Shaping a helical minibinder against a Phytophthora WY domain

The target is the WY domain of an RXLR effector, one of the proteins that Phytophthora plant pathogens deliver into host cells. Its site is a mostly helical stretch near the start of the chain, with small and greasy side chains set among charged ones.

Target sequence: MNYEERRIAGSLKARASKVAEVARLKFWLFQKKSAADAFTALKLDQHMDDVLLSPKLNTLSTYVDKFNKKFPDSQVSLAGTLIAKYGDIAVAKALVRAKETSSSKDIASKLQTQQLEGWLNSHKSVEMSSPC

The starting binder has 83 residues and lays two helices against this site.

Starting sequence: HHHHHHKKKKKKKKKKKLRKKIKKEIKELNKDINEEQRDFEEFPDDLDDEDYEELFEDLKKRYKRIQRKNNKLEKLLEEAEKQ

Modelled complex:
Amino acid sequence: MNYEERRIAGSLKARASKVAEVARLKFWLFQKKSAADAFTALKLDQHMDDVLLSPKLNTLSTYVDKFNKKFPDSQVSLAGTLIAKYGDIAVAKALVRAKETSSSKDIASKLQTQQLEGWLNSHKSVEMSSPC
Amino acid sequence: HHHHHHKKKKKKKKKKKLRKKIKKEIKELNKDINEEQRDFEEFPDDLDDEDYEELFEDLKKRYKRIQRKNNKLEKLLEEAEKQ
């Protein structure tokens, strides 16, 4: 009966949440907040499996993307942030488990790619230490 | 017969008042959200840290007000659905 008003109410709630999220991320960029500090501010200091299921991980991913665009000489990795907190092996195992759930499959695949890229960059850094 | 028409007219008038209240709350929420977004977008880049934090705290307080109004709107819609 009130489908239009209910749809509008849902849209207003989503808009308010989005404005608040954008404001928070802009403030963090102004402060140059680290990915680790943003992780803590989002209250993601939880068990690794719970972190991968949290919608706030997507918020952190967005922040890291924006940080890397604004500060391209100081780029950071979301996977690298998780590896620093939980360890390489724990992250790899948790990502395999997270891919079994449809809600976390996409972020888990992205993080697996980032973990591999991190390993390749470490290998690249060893190669680039040669005199060229 | 007159009894039935009286109840129908009274019920219709109550529904009309509730719909008007819902539309008013939607309009107020739109205004509040637009003001929040505008004031955030007009954030000066050259503020010092203290002024920036003060402005951000003000925006957080205004967001909490918007959340309360969203909850009020949801309650009004629940009431309308019972009718």

All structures and outcomes here are computer predictions, with nothing measured at the bench. Each mutant is built on the best design so far and compared with it.

The first mutant pairs I26S with E74D. The binder's Ile26 rests on the target's Glu5, Ile8 and Leu12, while Glu74 forms a salt bridge with the target's Lys13. The result is a predicted loss, with no reliable placement on the target. Small, polar serine probably covers that greasy patch poorly, though the shorter acid could also contribute.

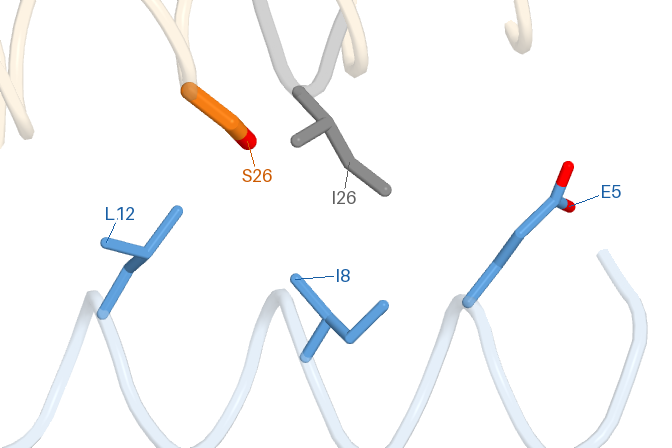
I26S beside the target's Glu5, Ile8 and Leu12, with the old side chain gray, the new one orange and target residues blue. Each close-up shows one of several predicted models, with close polar atoms joined by dashes; the discussion ignores those that don't recur across predictions.

I33L and E81R alter an isoleucine lying on the target's Leu12, Arg15 and Ala16, and a glutamate paired with its Arg6. This is a poorer predicted binder, and its position is uncertain. Arginine would face a like charge, and leucine branches differently from isoleucine, so either could be responsible.

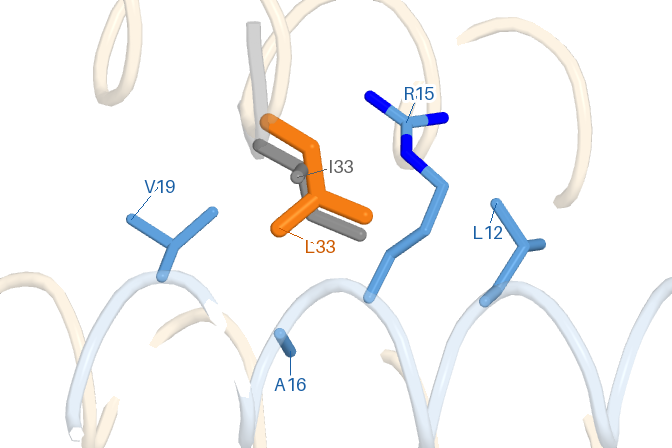
I33L, overlaid on the earlier design's pose, with the target's Leu12, Arg15, Ala16 and Val19.

I33M changes the same isoleucine, alongside Y63H, where the tyrosine covers the target's Ala16 and Ala20. Predicted binding falls, and no trustworthy complex emerges. Histidine's smaller, more polar ring may suit the alanines less well, but methionine's share is unknown.

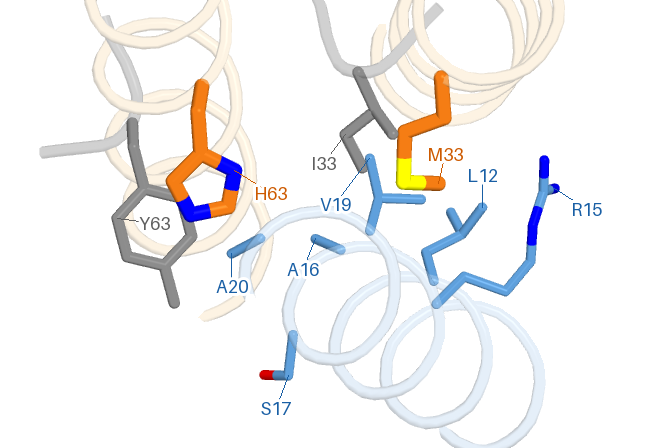
I33M and Y63H near the target's Leu12, Arg15, Ala16 and Ala20.

I26V, E74D and E81D shorten the binder's contacts with the target's Leu12 patch, Lys13 and Arg6, respectively. Together they bring a predicted loss, again without a dependable pose. Each swap keeps its chemistry but removes a carbon, which suggests that reach matters somewhere among them.

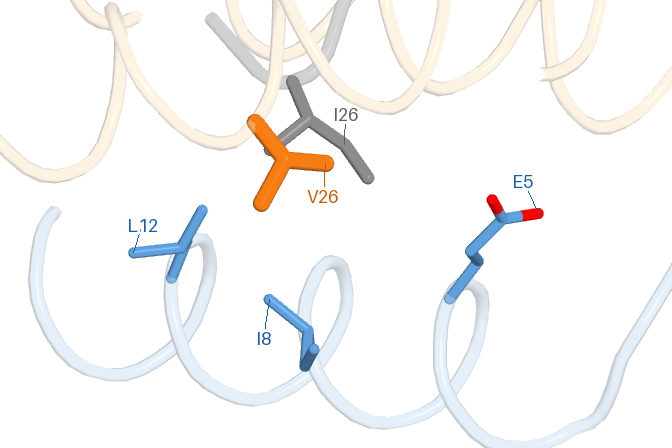
I26V with the target's Glu5, Ile8 and Leu12.

Next come K23R and F40V. The binder's Lys23 only grazes the target's Glu5, and Phe40 lies against the target's Val22, Ala23 and Lys26. The predicted gain is large, and both swaps carry forward.

Arg23 forms a salt bridge with Glu5, plausibly helped by arginine's long reach and broad charged tip. Val40 touches the target's Val19, Val22 and Ala23, with a backbone hydrogen bond to Lys26. Elsewhere, the binder's Glu74 trades the target's Lys13 for Arg6. The new pairing with Glu5 may help seat the helices, but neither swap is tested alone.

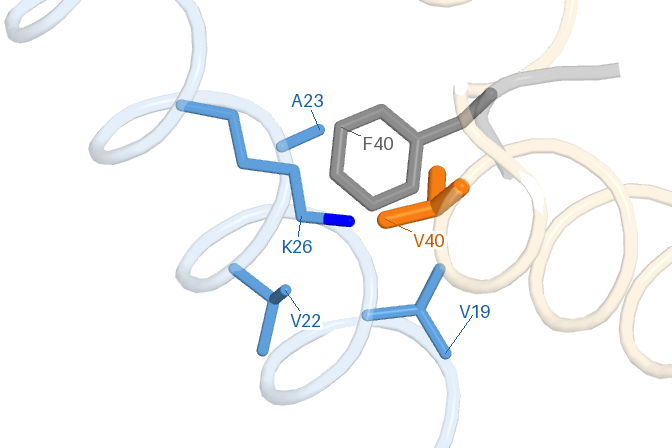
F40V among the target's Val19, Val22, Ala23 and Lys26.

I22Y, V40L and F56Y touch that new valine, an isoleucine on the target's Glu5 and a phenylalanine on its Phe27. The mutant is a far poorer predicted binder and cannot be placed with confidence. A bulky ring at 22 or a hydroxyl at 56 might disturb the packing. Size alone at 40 is a weak explanation, since the starting design accommodates phenylalanine there.

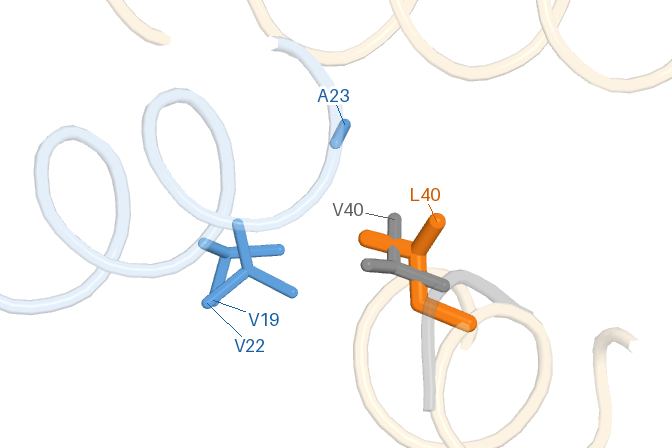
V40L facing the target's Val19, Val22 and Ala23.

In Q37M, E53L and Y63F, the glutamine hydrogen-bonds to the target's Arg15 and touches Val19, the glutamate has no lasting contact, and the tyrosine covers Ala16 and Ala20. Predicted binding is about the same, so the swaps are dropped. Met37 lies along the target's Lys18, Val19 and Val22, Phe63 adds Val19 to the alanines, and Leu53 finds no steady partner. Extra greasy contact may merely offset what is lost, including the hydrogen bond.

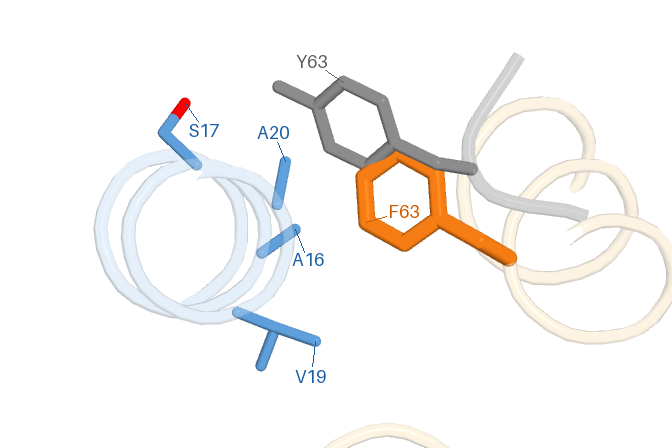
Y63F over the target's Ala16, Ser17, Val19 and Ala20.

R19F, N34T and D49F replace binder residues that meet the target's Met1, Arg15 and Phe30, in that order. There is no clear predicted change. Phe19 shifts to the target's Asn2, Thr34 keeps the hydrogen bond to Arg15, and Phe49 only brushes Phe30. Threonine's hydroxyl apparently stands in for the amide, while the new rings seem to find little to grip.

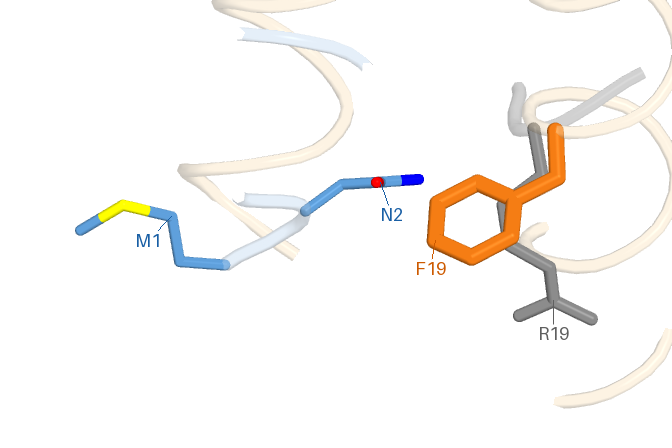
R19F next to the target's Met1 and Asn2.

Y52F, E53M and N70L follow. The binder's Tyr52 leans on the target's Phe30, Glu53 has no steady partner, and Asn70 touches the target's Lys13. This mutant is a better predicted binder and becomes the best design so far, keeping all three swaps.

Phe52 and Met53 each pack against the target's Phe27 and Phe30, and Leu70 reaches Leu12 as well as Lys13. The binder's Tyr63 also gains a hydrogen bond to the backbone of Ala16, while those from Gln37 and Val40 disappear. Covering greasy target surface with nonpolar side chains is the likely benefit, though the credit cannot be divided.

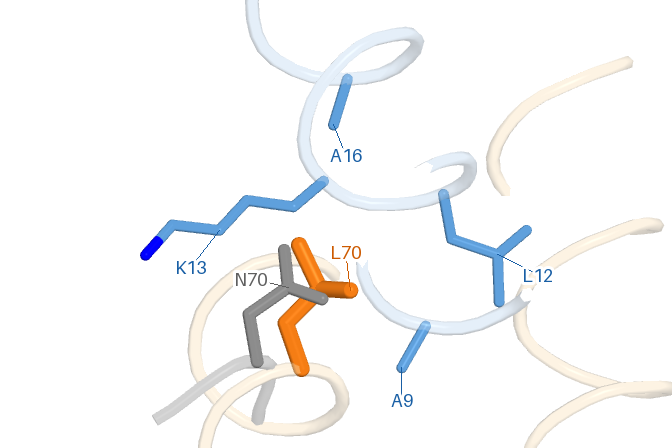
N70L among the target's Ala9, Leu12, Lys13 and Ala16.

Q37L and V40F change two residues that share the target's Val19, with the valine also touching Val22, Ala23 and Lys26. The prediction stays roughly level. Leu37 adds the target's Lys18, and Phe40 keeps the valine's contacts except Lys26. Since phenylalanine can return without evident cost, the earlier large gain may owe more to Arg23, although the surrounding design has changed.

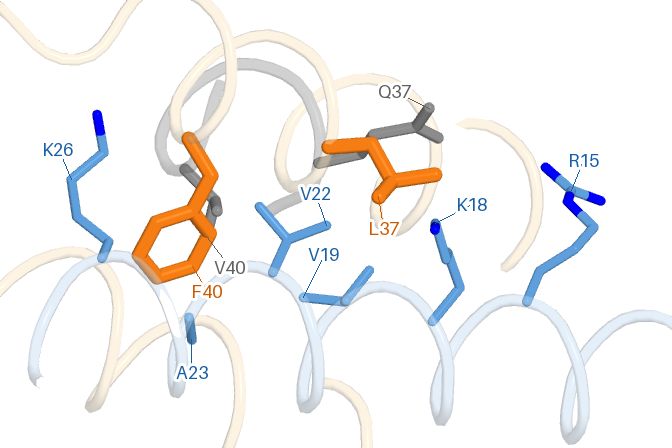
V40F and Q37L along the target's Lys18, Val19, Val22 and Ala23.

Another mutant combines V40F with F43L and Y63F. Beyond the valine's patch, these affect a loop phenylalanine on the target's Lys26 and the tyrosine bonded to its Ala16. Neither a predicted gain nor a loss results. Phe40 sits on the target's Val19 and Ala23, Leu43 makes a backbone hydrogen bond to Lys26, and Phe63 still covers both alanines. The tyrosine's hydrogen bond appears dispensable.

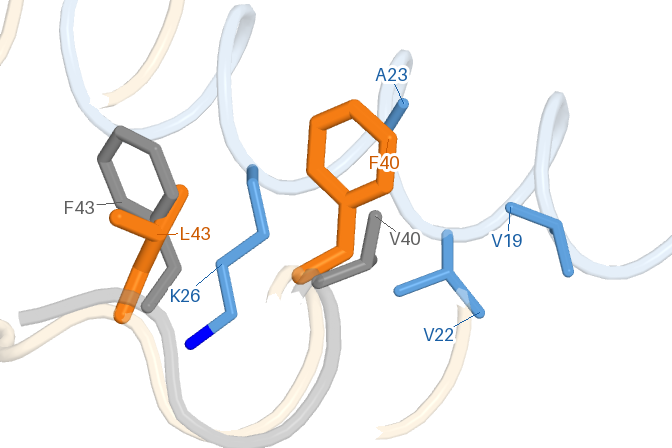
V40F and F43L with the target's Val19, Val22, Ala23 and Lys26.

I22V, E36K and E74Q alter residues that meet the target's Glu5, Val19 and Arg6, respectively. They produce a predicted loss. Val22 and Lys36 keep the old partners, but Gln74 has no lasting contact, and the binder's Leu77 also slips off Arg6. Losing the salt bridge is a plausible cause, though adding positive charge near a lysine- and arginine-rich surface could hurt too.

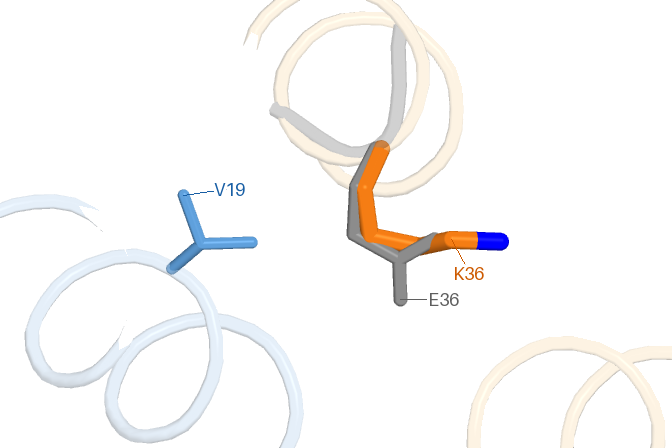
E36K beside the target's Val19.

With R19H, I33A and E36F, the old arginine skims the target's Asn2 and Glu5, the isoleucine lies on Leu12, Arg15 and Ala16, and the glutamate touches Val19. Predicted binding hardly moves. His19 and Ala33 make only glancing contact, while Phe36 spreads over the target's Val19 and Ala20. The ring may compensate for the trimmed isoleucine, or position 33 may simply tolerate a small residue.

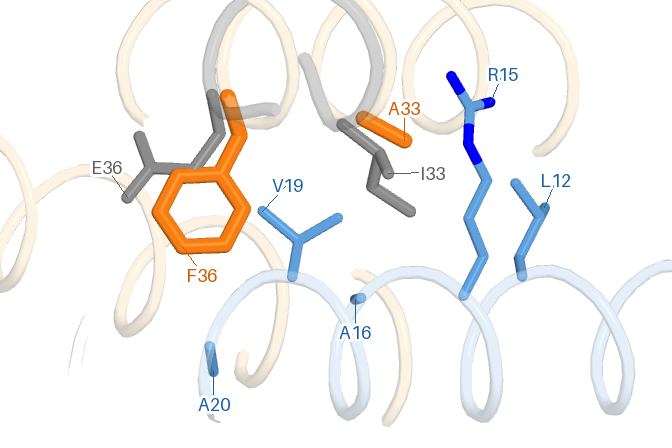
I33A and E36F along the target's Leu12, Arg15, Ala16, Val19 and Ala20.

F43L and E57K replace the loop residue on the target's Lys26 and a glutamate with no steady contact. The mutant is a comparable predicted binder. Leu43 still packs on Lys26, and Lys57 stays unengaged. A ring seems unnecessary for leaning on the lysine's carbon chain.

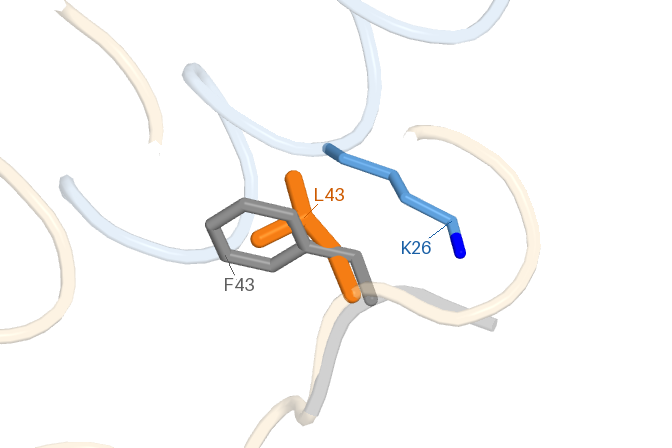
F43L against the target's Lys26.

F56L and Y63I exchange two binder rings, one on the target's Ala23 and Phe27, the other on Ala16 and Ala20. This makes a poorer predicted binder. Leu56 retains only Phe27, and Ile63 only Ala20. Alanines barely project from a helix, so these smaller, branched side chains probably cannot span the shallow surface as the rings do.

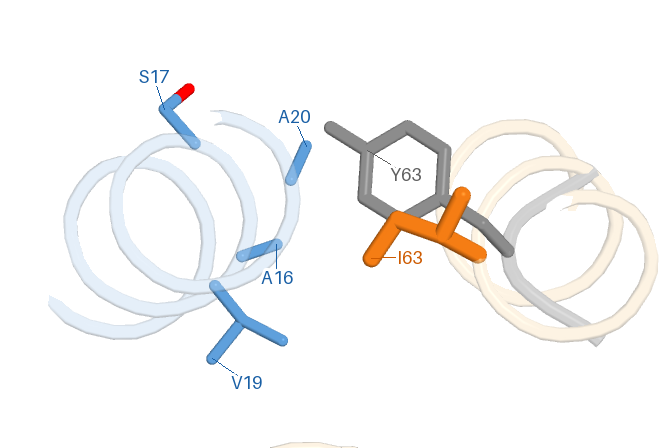
Y63I near the target's Ala16, Ser17, Val19 and Ala20.

F43K, F56Y and Y63W revisit those two rings and the loop contact with the target's Lys26. The outcome is a predicted loss. Lys43 has no steady contact, perhaps repelled by Lys26, while Tyr56 loses the target's Ala23 and Trp63 loses Ala16. Larger rings thus give up the same alanines as the smaller side chains, suggesting that shape matters more than bulk.

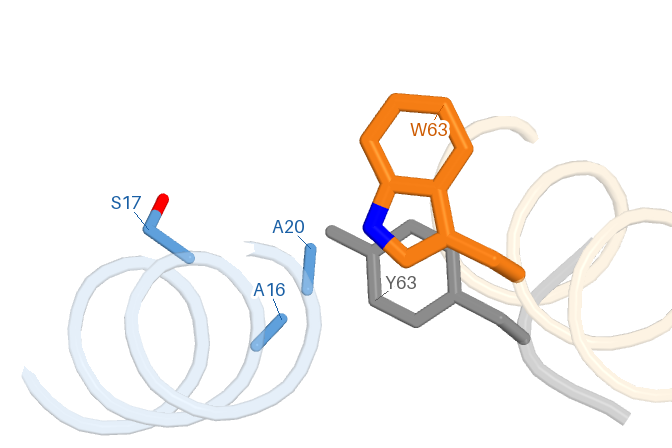
Y63W above the target's Ala16, Ser17 and Ala20.

Y63F and E74D remove the tyrosine's hydroxyl by the target's Ala16 and shorten the acid paired with its Arg6. Predicted binding is essentially unchanged. Phe63 holds both alanines, and Asp74 bridges the target's Arg6 and Lys13. Charge seems to count more than length here, which casts suspicion on the swaps that accompanied E74D earlier, albeit in a different background.

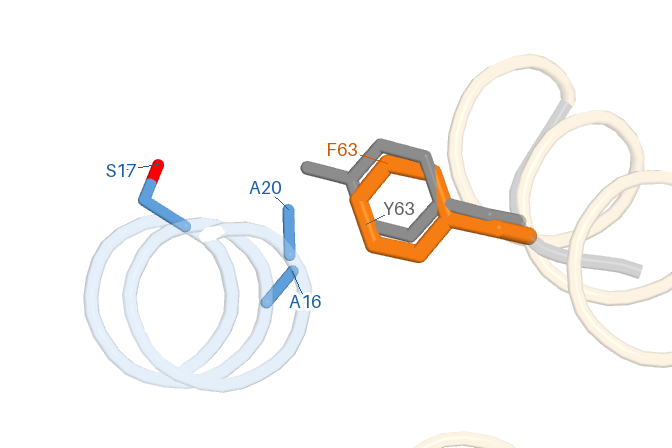
Y63F with the target's Ala16, Ser17 and Ala20.

V40F and F43L now appear as a pair, replacing the valine on the target's Val19 patch and the ring on its Lys26. The prediction is much as before. Phe40 touches Val19 and Ala23, while Lys26 gains backbone hydrogen bonds with the binder's Leu43 and Glu41 and a salt bridge with its Asp45. These polar contacts may only balance the lost packing.

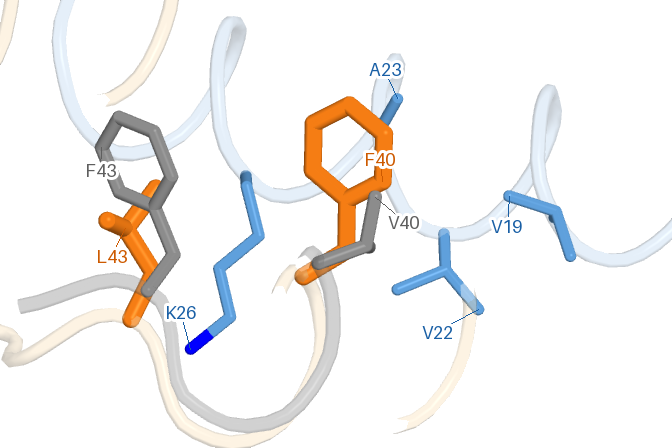
V40F and F43L by the target's Val19, Val22, Ala23 and Lys26.

K14L and Q37L change a lysine with no lasting target contact and the glutamine on the target's Val19. They leave predicted binding about level. Leu14 remains uninvolved and Leu37 keeps Val19, so the added greasiness appears to cover little new surface.

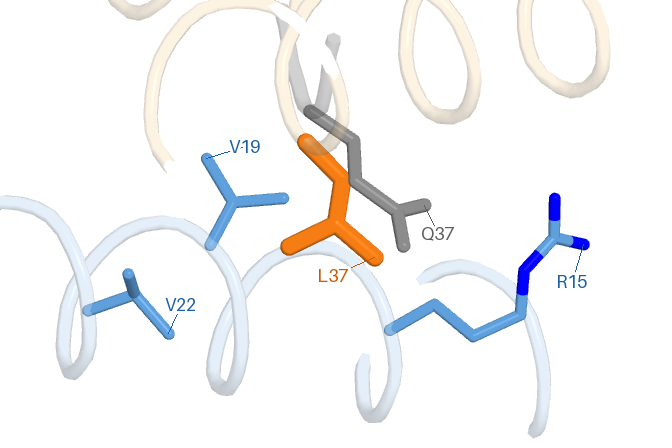
Q37L near the target's Arg15, Val19 and Val22.

The best design overall carries K23R, F40V, Y52F, E53M and N70L. It is a far better predicted binder than the start, with a confidently modelled interface.

Final sequence: HHHHHHKKKKKKKKKKKLRKKIRKEIKELNKDINEEQRDVEEFPDDLDDEDFMELFEDLKKRYKRIQRKLNKLEKLLEEAEKQ

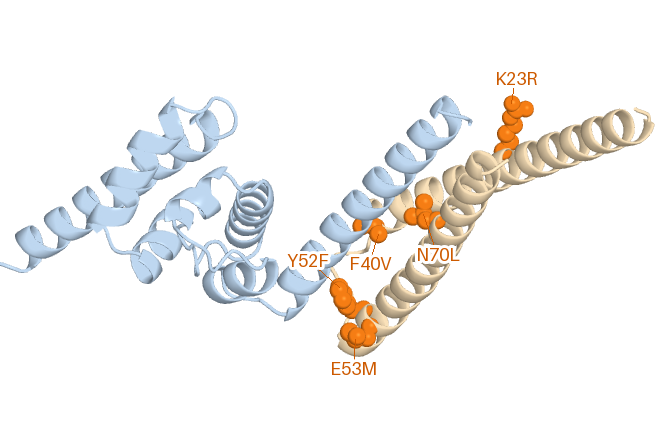
The final complex, with the target pale blue, the binder pale orange and side chains that differ from the start as orange spheres.

The predictions favor a binder that covers this target's greasy stripe and answers the charges at one end. That means isoleucine at binder position 26 and leucine at 70 around the target's Leu12, and phenylalanine at 52 and methionine at 53 against its Phe27 and Phe30. The shallow alanine surface is best served by phenylalanine at 56 and tyrosine or phenylalanine at 63. Acids at 74 and 81 suit the target's Arg6, and asparagines at 30 and 34 hydrogen-bond to Arg15. Arginine at 23 accompanies the largest predicted gain, though its bridge to Glu5 is not a steady feature of the final model.

Binder positions 19, 37 and 40 allow some variety, and 43 accepts phenylalanine or leucine. With the caveat that swaps came in groups, the predictions argue against shrinking Ile26, replacing Ile22, lengthening Ile33 to methionine or rebranching it to leucine, removing the acids facing Arg6, putting lysine beside the target's Lys26, or straying from the favored rings at 56 and 63.